# Fitting a minibinder to the strand edge of an EfeO-type cupredoxin-like domain

The surface covered by this binder was a stretch of β-strands and neighbouring loops, rich in acidic side chains, with histidines, glycines and hydrophobic residues among them. It belonged to an EfeO-type cupredoxin-like domain-containing protein from Actinomycetota. All structures and outcomes described here were predicted by computation, and none was measured in an experiment.

Target sequence: MKRILVAVGLLTALTACSSSSEVAPTETIAAESSVVDAAAVIEISVIVGENSGPDRTETVALGSTVRISLLNSGSEDDFHLHGYDVASGEVPAGEEAVIEFVADAAGEFELESHVTGEVLLVITVQ

Starting minibinder, 66 residues: GYYYYDDDNYYYYYDGDNYYYLYYERDGDRYNYYTYDSEKDRLRRFTGSEEDLYRAIERWKRRYAQ

In silico complex, binder last:
């Protein structure tokens, strides 16, 4: 009764991502030597409930510093960026918080409200 | 019509035209989890903690398994 179409798709995705990442370490040295002049600080502004949602995708370059400014227009909350394990801590209603991190791992990462369980955006690092 | 399926580390929903799945696998102390949306032909691959995974599963179930 089970259709194994999922397994084929998953194998393709895993192979492509894993293999490429393993080889990149040698290239990292070269990128590091040029990073100061091209250091991108990506600023992302989120107004909770206004411009937030699971369909909001922000793409940033691998190695970028990302600063997410959150205006909590809702109830007291605690916002987490999954994968990178960075969190705002407690943010009272009406207040702002900042989550800052270096996007040093490729992939997709959810910014989630731990009070509501809603995704505010997905960050794609590539 | 629609159809919901839950087996092992695999969740599947079919609405008669499109299908959506969530699959996960343990990777040491972390998890890799994948979501596919056939309407958009969009596969997303996430890595996170066990808590991240369970929150993603609950969110997927809220969206599809009602």

On the target, the strands supplied T57, G107, E108, F109, E110, E112, S113 and V122, while the loops supplied P54, D55, R56, H82, G83, A106, H114, G117 and V119. A script chose the changes to the binder. Each variant was built on, and compared with, the best design so far, called the parent.

## The binder's helix and sheet

The first variant was T47→I/R59→H, in the binder's fifth strand and its helix respectively. The starting design could not be placed reliably on the target, so neither old residue had assignable contacts. The pair was predicted to bind worse. Its placement was also uncertain, leaving no way to separate the loss of a hydroxyl from the loss of a positive charge.

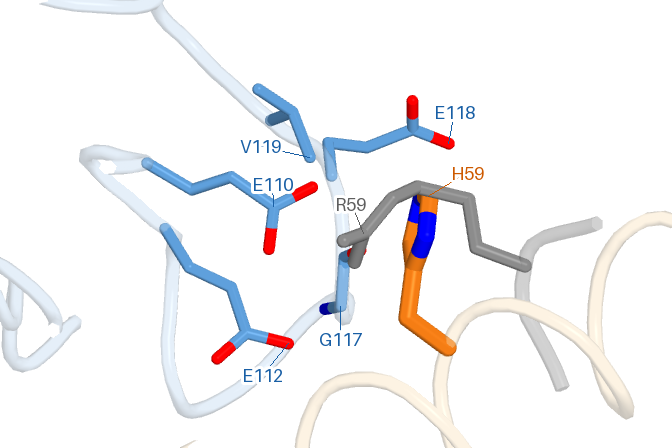
R59→H near target E110, E112, G117, E118 and V119, with the old side chain in gray, the new one in orange and target residues in blue. In every panel, a dashed line is a polar contact in that particular model; the text counts only contacts that most of the models share.

R55→L exchanged a helix arginine, likewise without established partners, for a hydrophobic side chain. This variant was predicted to bind worse than the parent. No dependable complex emerged, so contacts could not explain the result.

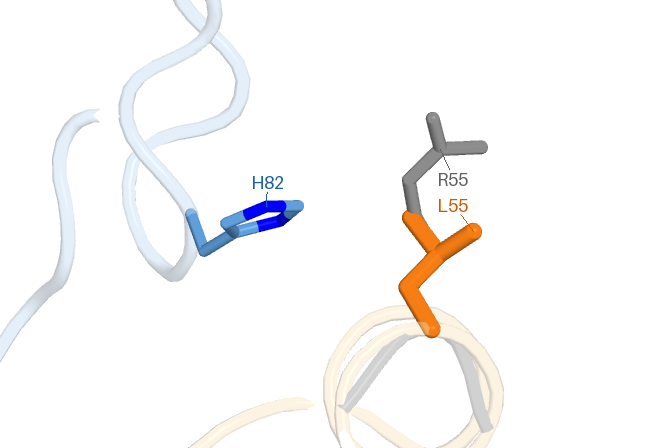
R55→L near target H82, with the old binder superimposed on the new pose.

Y10→L/R55→Q put a neutral, polar residue at the same helix position and replaced a tyrosine in the second strand. Neither original residue had known contacts. Again the design was predicted to bind worse, and its position stayed unresolved. Losing R55 was a possible cause shared with the previous variant, although Y10→L may also have contributed.

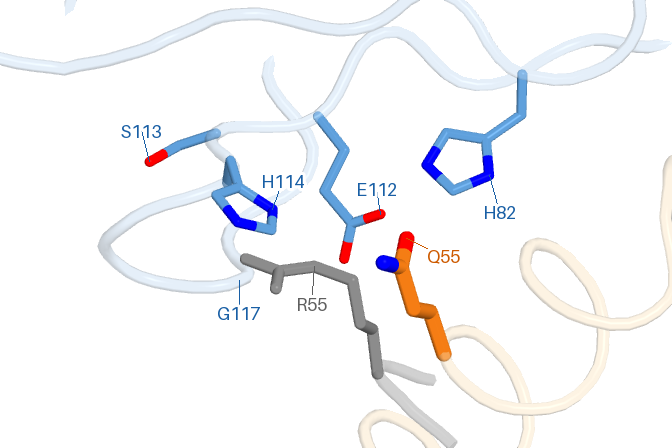
R55→Q beside target H82, E112, S113, H114 and G117.

In the fourth strand, Y33→N replaced another tyrosine whose partners were undefined. The result was predicted to bind worse, still without a trustworthy placement. Asparagine generally suits β-strands less well than tyrosine, but no contacts were available to explain the decline.

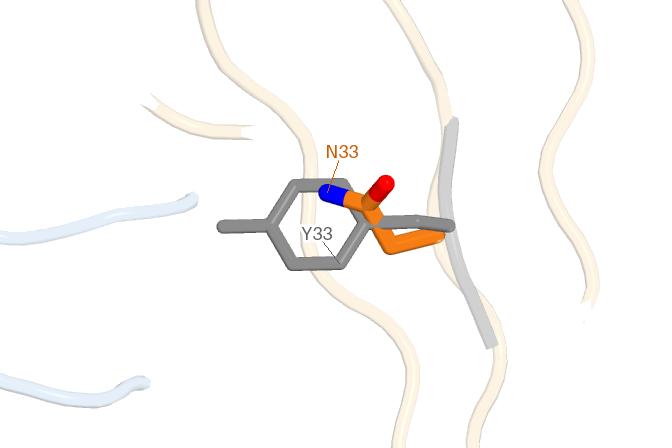
Y33→N with the old binder superimposed on the new pose and no target residue near enough to draw.

## The fifth strand and the target's strand edge

F46→M swapped a rigid ring in the fifth strand, with no assignable contacts, for a flexible hydrophobic chain. This variant was predicted to bind better and became the parent. The binder now had a defined position, with M46 resting against target E108 and E110. Methionine may have fitted along the carbon portions of those glutamates more easily than phenylalanine could.

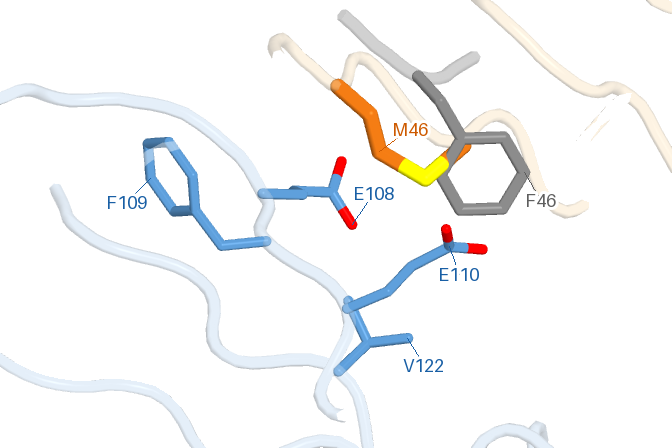
F46→M beside target E108, F109, E110 and V122.

Next came R30→M/T47→K. In the fourth strand, binder R30 had formed a salt bridge with target D85 and lain against target G83, hydrogen bonding to its backbone. Binder T47 had touched target F109. The combination was predicted to bind far better, and both changes were carried forward.

The binder shifted on the target. M30 kept only the packing against G83, while K47 lay across target A106, G107 and F109 and made a backbone-to-backbone hydrogen bond with target E108. Elsewhere, binder Y33 gained a hydrogen bond to target H82 and packing against target E110, and binder D52 no longer sat near the like charge of D85. Improved strand pairing and reduced repulsion were plausible reasons, though this variant alone could not divide the credit between its changes.

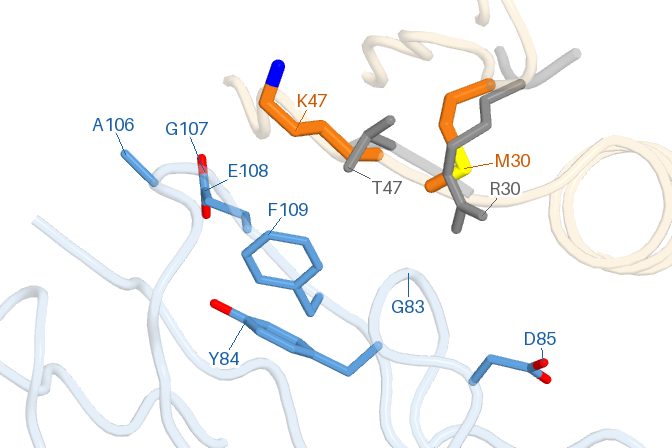
R30→M/T47→K with target G83, Y84, D85 and the segment from A106 to F109.

## The helix and the histidine-bearing loops

R55→T shortened a binder arginine that had packed against target E112 and H114. It had also formed a salt bridge with E112 and hydrogen bonded to both the side chain and backbone of H114. With threonine, the design was predicted to bind far worse and could no longer be placed reliably. Threonine probably lacked the reach and charge for those interactions, and its β-branched shape is also a poor match for a helix.

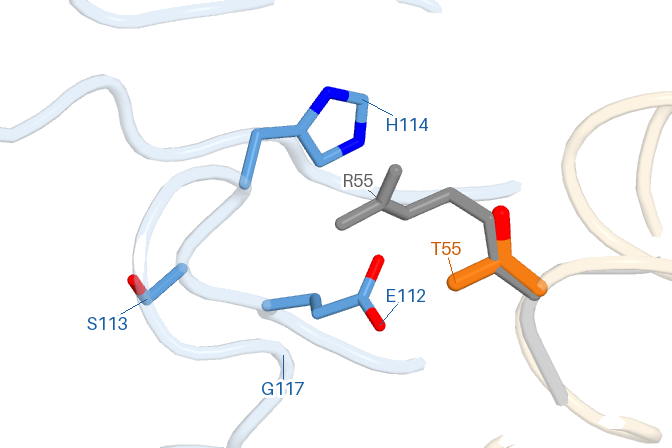
R55→T overlaid on the parent's pose, near target E112, S113, H114 and G117.

About a helical turn away, E51→H altered a residue that had only grazed target H114. The variant was predicted to bind worse. H51 made similarly marginal contact with H114, so the interface offered no clear explanation. Glutamate may have helped the binder itself, since negative charge is often favorable near the start of a helix.

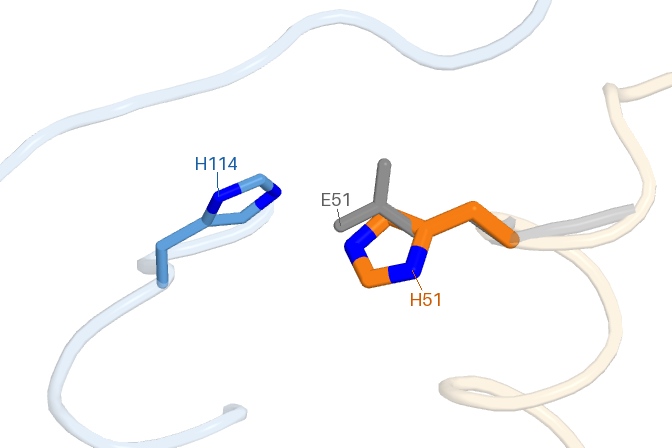
E51→H near target H114, with the old binder superimposed on the new pose.

D52→P/A56→E also fell within the helix. Binder D52 had rested on target H82 and hydrogen bonded to the backbone of target G83, while binder A56 had just brushed target E110. This pair was predicted to bind far worse, with no dependable arrangement of the complex. Proline could have distorted the helix while removing the aspartate's contacts, and the new glutamate could have been repelled by E110. Either effect might have been enough.

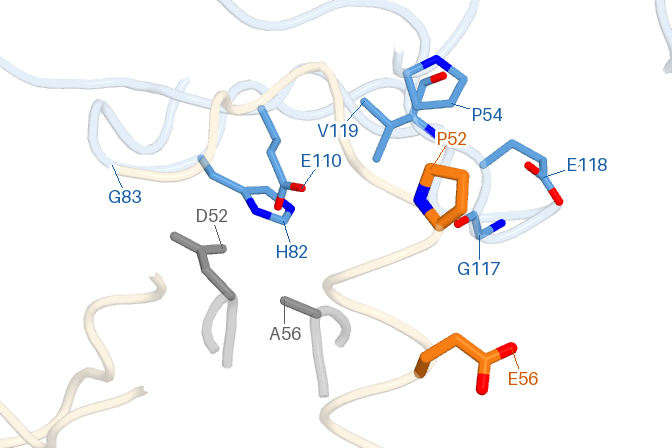
D52→P/A56→E overlaid on the parent's pose, with target residues including H82, G83, E110 and V119.

R55→K kept the positive charge at the binder position that had engaged target E112 and H114. Even so, the variant was predicted to bind far worse, and its placement became uncertain. Together with the threonine result, this suggested that charge alone was insufficient. Arginine's flat guanidinium group can donate hydrogen bonds in several directions, and lysine's shorter chain and single amino group probably could not span the same partners.

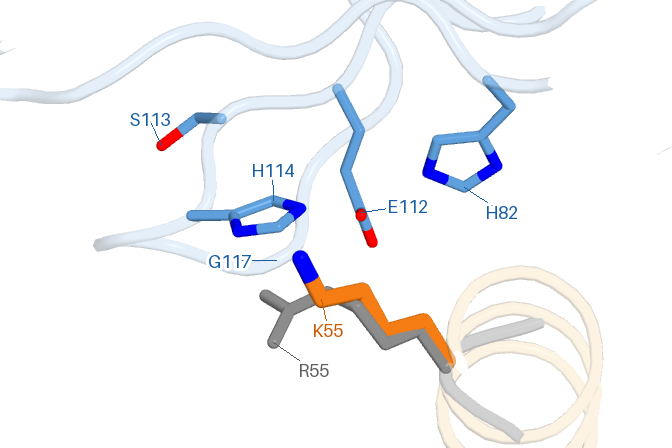
R55→K overlaid on the parent's pose, near target H82, E112, S113, H114 and G117.

## The paired strands and their acidic neighbours

K47→T restored the original threonine while leaving M30 in place. The lysine had covered target A106, G107 and F109, with its backbone paired to target E108. The reversion was predicted to bind far worse. T47 made only glancing contact with target H82, G83, E108 and F109, and binder R45 lost a backbone hydrogen bond to E108.

This isolated K47 as important in the parent. Threonine has the same backbone bonding groups, so the benefit was probably indirect: the long lysine side chain may have lain along the target in a way that held the strands in register.

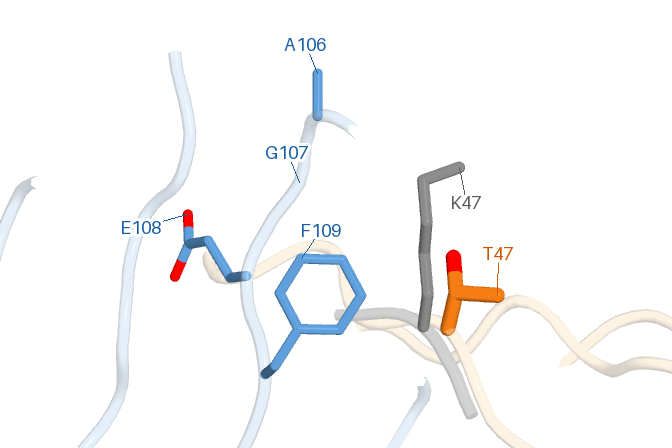
K47→T beside target A106, G107, E108 and F109.

R42→Q/R55→L changed both the fifth strand and the helix. Binder R42 had packed against target D55 and formed a salt bridge with it, while binder R55 had held target E112 and H114. The design was predicted to bind far worse and had no reliable position. Removing positive partners for an acidic surface was a likely cause. Because other replacements of R55 had been so costly alone, the importance of R42 remained unclear.

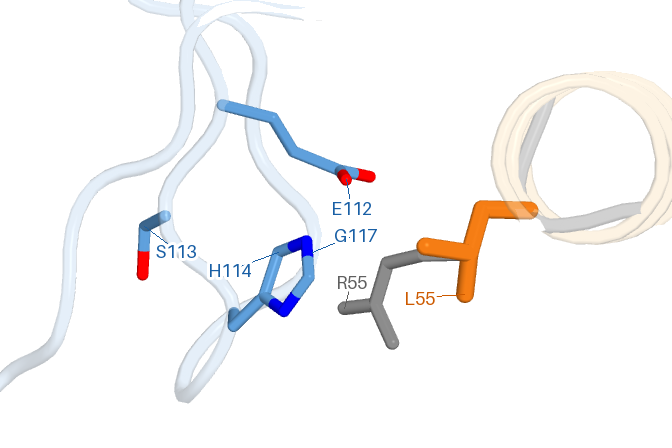
R55→L overlaid on the parent's pose, near target E112, S113, H114 and G117.

In R45→N/R55→K, the strand residue being replaced had hydrogen bonded to target E108 through its backbone, and the helix residue was again the partner of target E112 and H114. This combination, too, was predicted to bind far worse, leaving no contacts that could be trusted. R55→K had done the same by itself, so the result said little about asparagine at binder position 45.

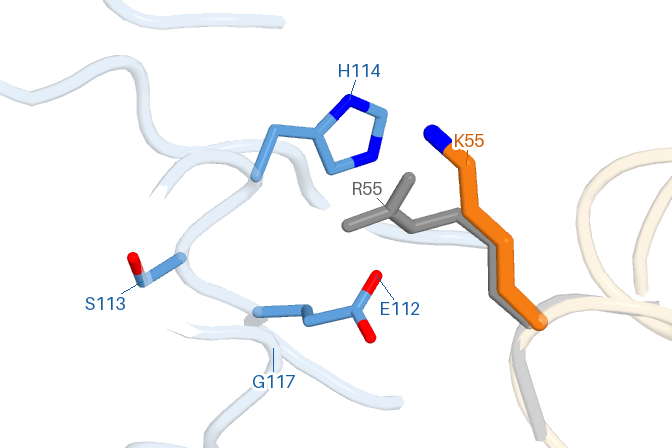
R55→K from the combined variant, overlaid on the parent's pose beside target E112, S113, H114 and G117.

## Around the interface and along the fifth strand

Y5→E/W60→F changed aromatic residues in the binder's first strand and helix, neither of which had touched the target consistently. The variant was predicted to bind better and became the new parent. E5 and F60 made no lasting target contacts either, so the interface did not explain the gain. An effect on the binder's own fold was possible, but neither change could be credited individually.

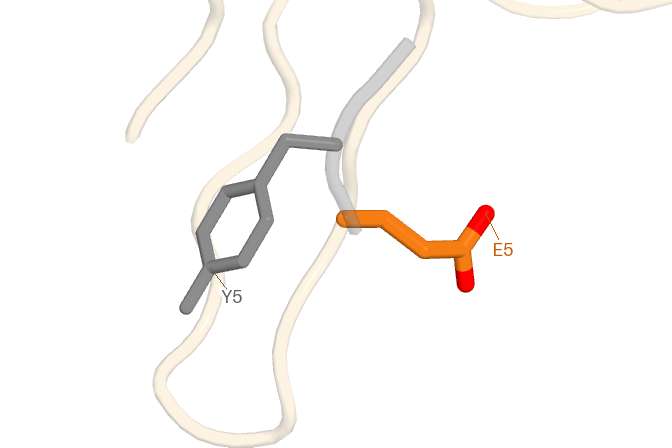
Y5→E, with no target residue close enough to be shown.

R44→Q replaced a fifth-strand arginine that had hydrogen bonded to target T57 and the backbone of target P54, while lying against target E108 and V122. With glutamine there, the design was predicted to bind far worse and lost its defined placement. Glutamine can donate hydrogen bonds, but it is shorter and neutral. It probably could not cover the target's strands and still reach the loop, nor offset the charge of E108.

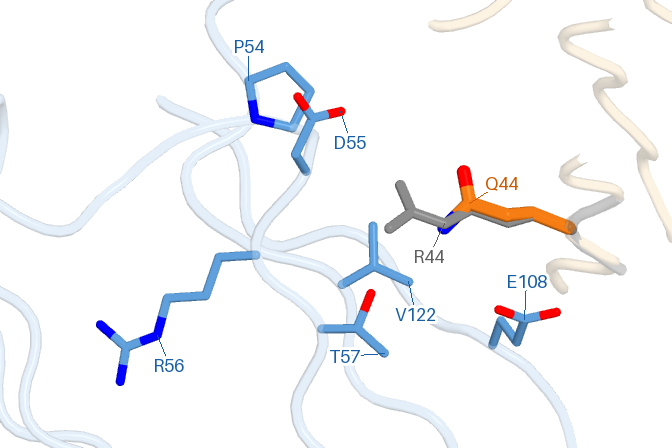
R44→Q overlaid on the parent's pose, with target P54, D55, R56, T57, E108 and V122.

Farther along that strand, G48→D added a side chain where binder glycine had lightly touched target G83. This variant was predicted to bind far worse, and no reliable complex was found. There may have been too little room for aspartate, or its charge may have been unwelcome on this acidic surface. The binder might also have needed a backbone shape that glycine adopts more readily.

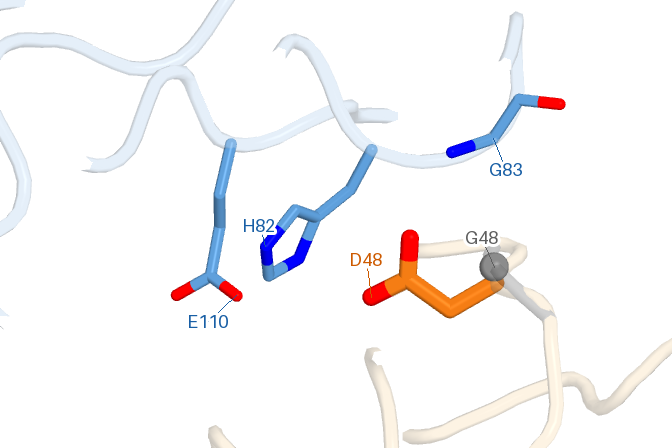
G48→D overlaid on the parent's pose, near target H82, G83 and E110.

L43→Q/R45→Y altered the residues on either side of binder R44. L43 had made only faint contact with target E108, whereas the backbone of R45 had paired with it. The pair was predicted to bind far worse. The binder moved, Q43 had no consistent target contact, and Y45 retained a backbone hydrogen bond to E108 but lost the backbone-to-backbone pairing. Binder R44 also stopped packing against E108, as did binder K47 against target A106. The changes seemed to disturb the seating of the whole strand, though their separate effects were unknown.

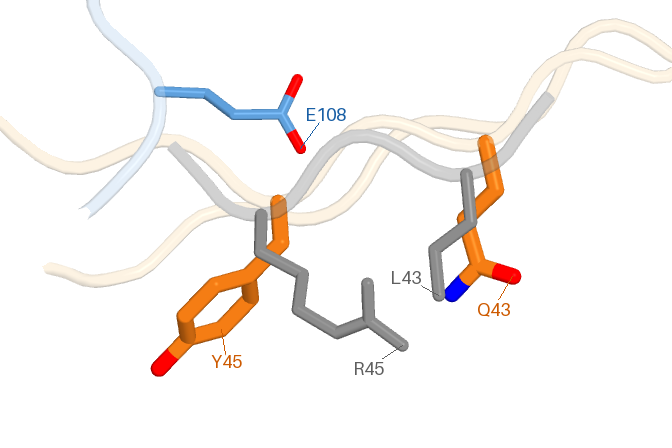
L43→Q/R45→Y beside target E108.

## The interface as a whole

The best design overall carried Y5→E/R30→M/F46→M/T47→K/W60→F. It was predicted to bind far better than the starting design, and its interface was modelled with confidence.

Final sequence: GYYYEDDDNYYYYYDGDNYYYLYYERDGDMYNYYTYDSEKDRLRRMKGSEEDLYRAIERFKRRYAQ

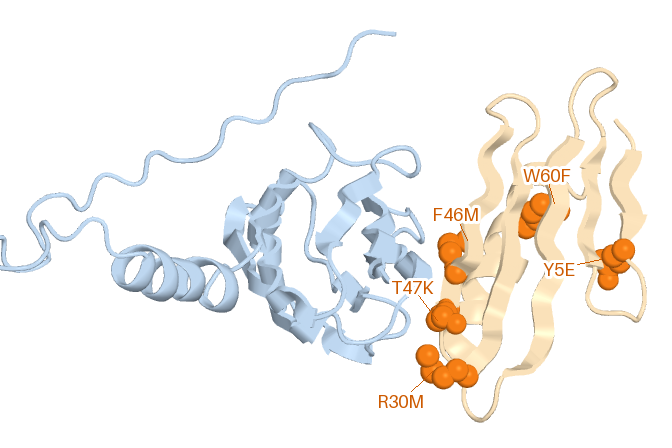
The whole final complex, with the target in pale blue, the binder in pale orange and side chains that differ from the start as orange spheres.

The predictions favored a binder strand paired with the target's backbone at E108, through binder R45 and K47. Along that strand they preferred flexible, hydrophobic methionine to phenylalanine at position 46, and long lysine to threonine at 47. They also favored arginine at 44, reaching target P54 and T57, and glycine over aspartate at 48.

Around the strand, the favored design met the target's acids with positive side chains. Binder R55 had the strongest support, as even lysine could not replace it against target E112 and H114. Binder R59 formed salt bridges with target E110 and E112, and binder K40 and R42 did so with target D55. Binder Y33 hydrogen bonded to target H82 and E110, binder D52 engaged target H82 and G83, and binder M30 rested on G83. These additional roles came mainly from the modelled structure and were less firmly tested.

The predictions argued against shortening the arginines at binder positions 44 and 55, or unsettling the strand pairing. With less certainty, they also disfavored proline in the contacting helix and new acidic side chains facing this already acidic target.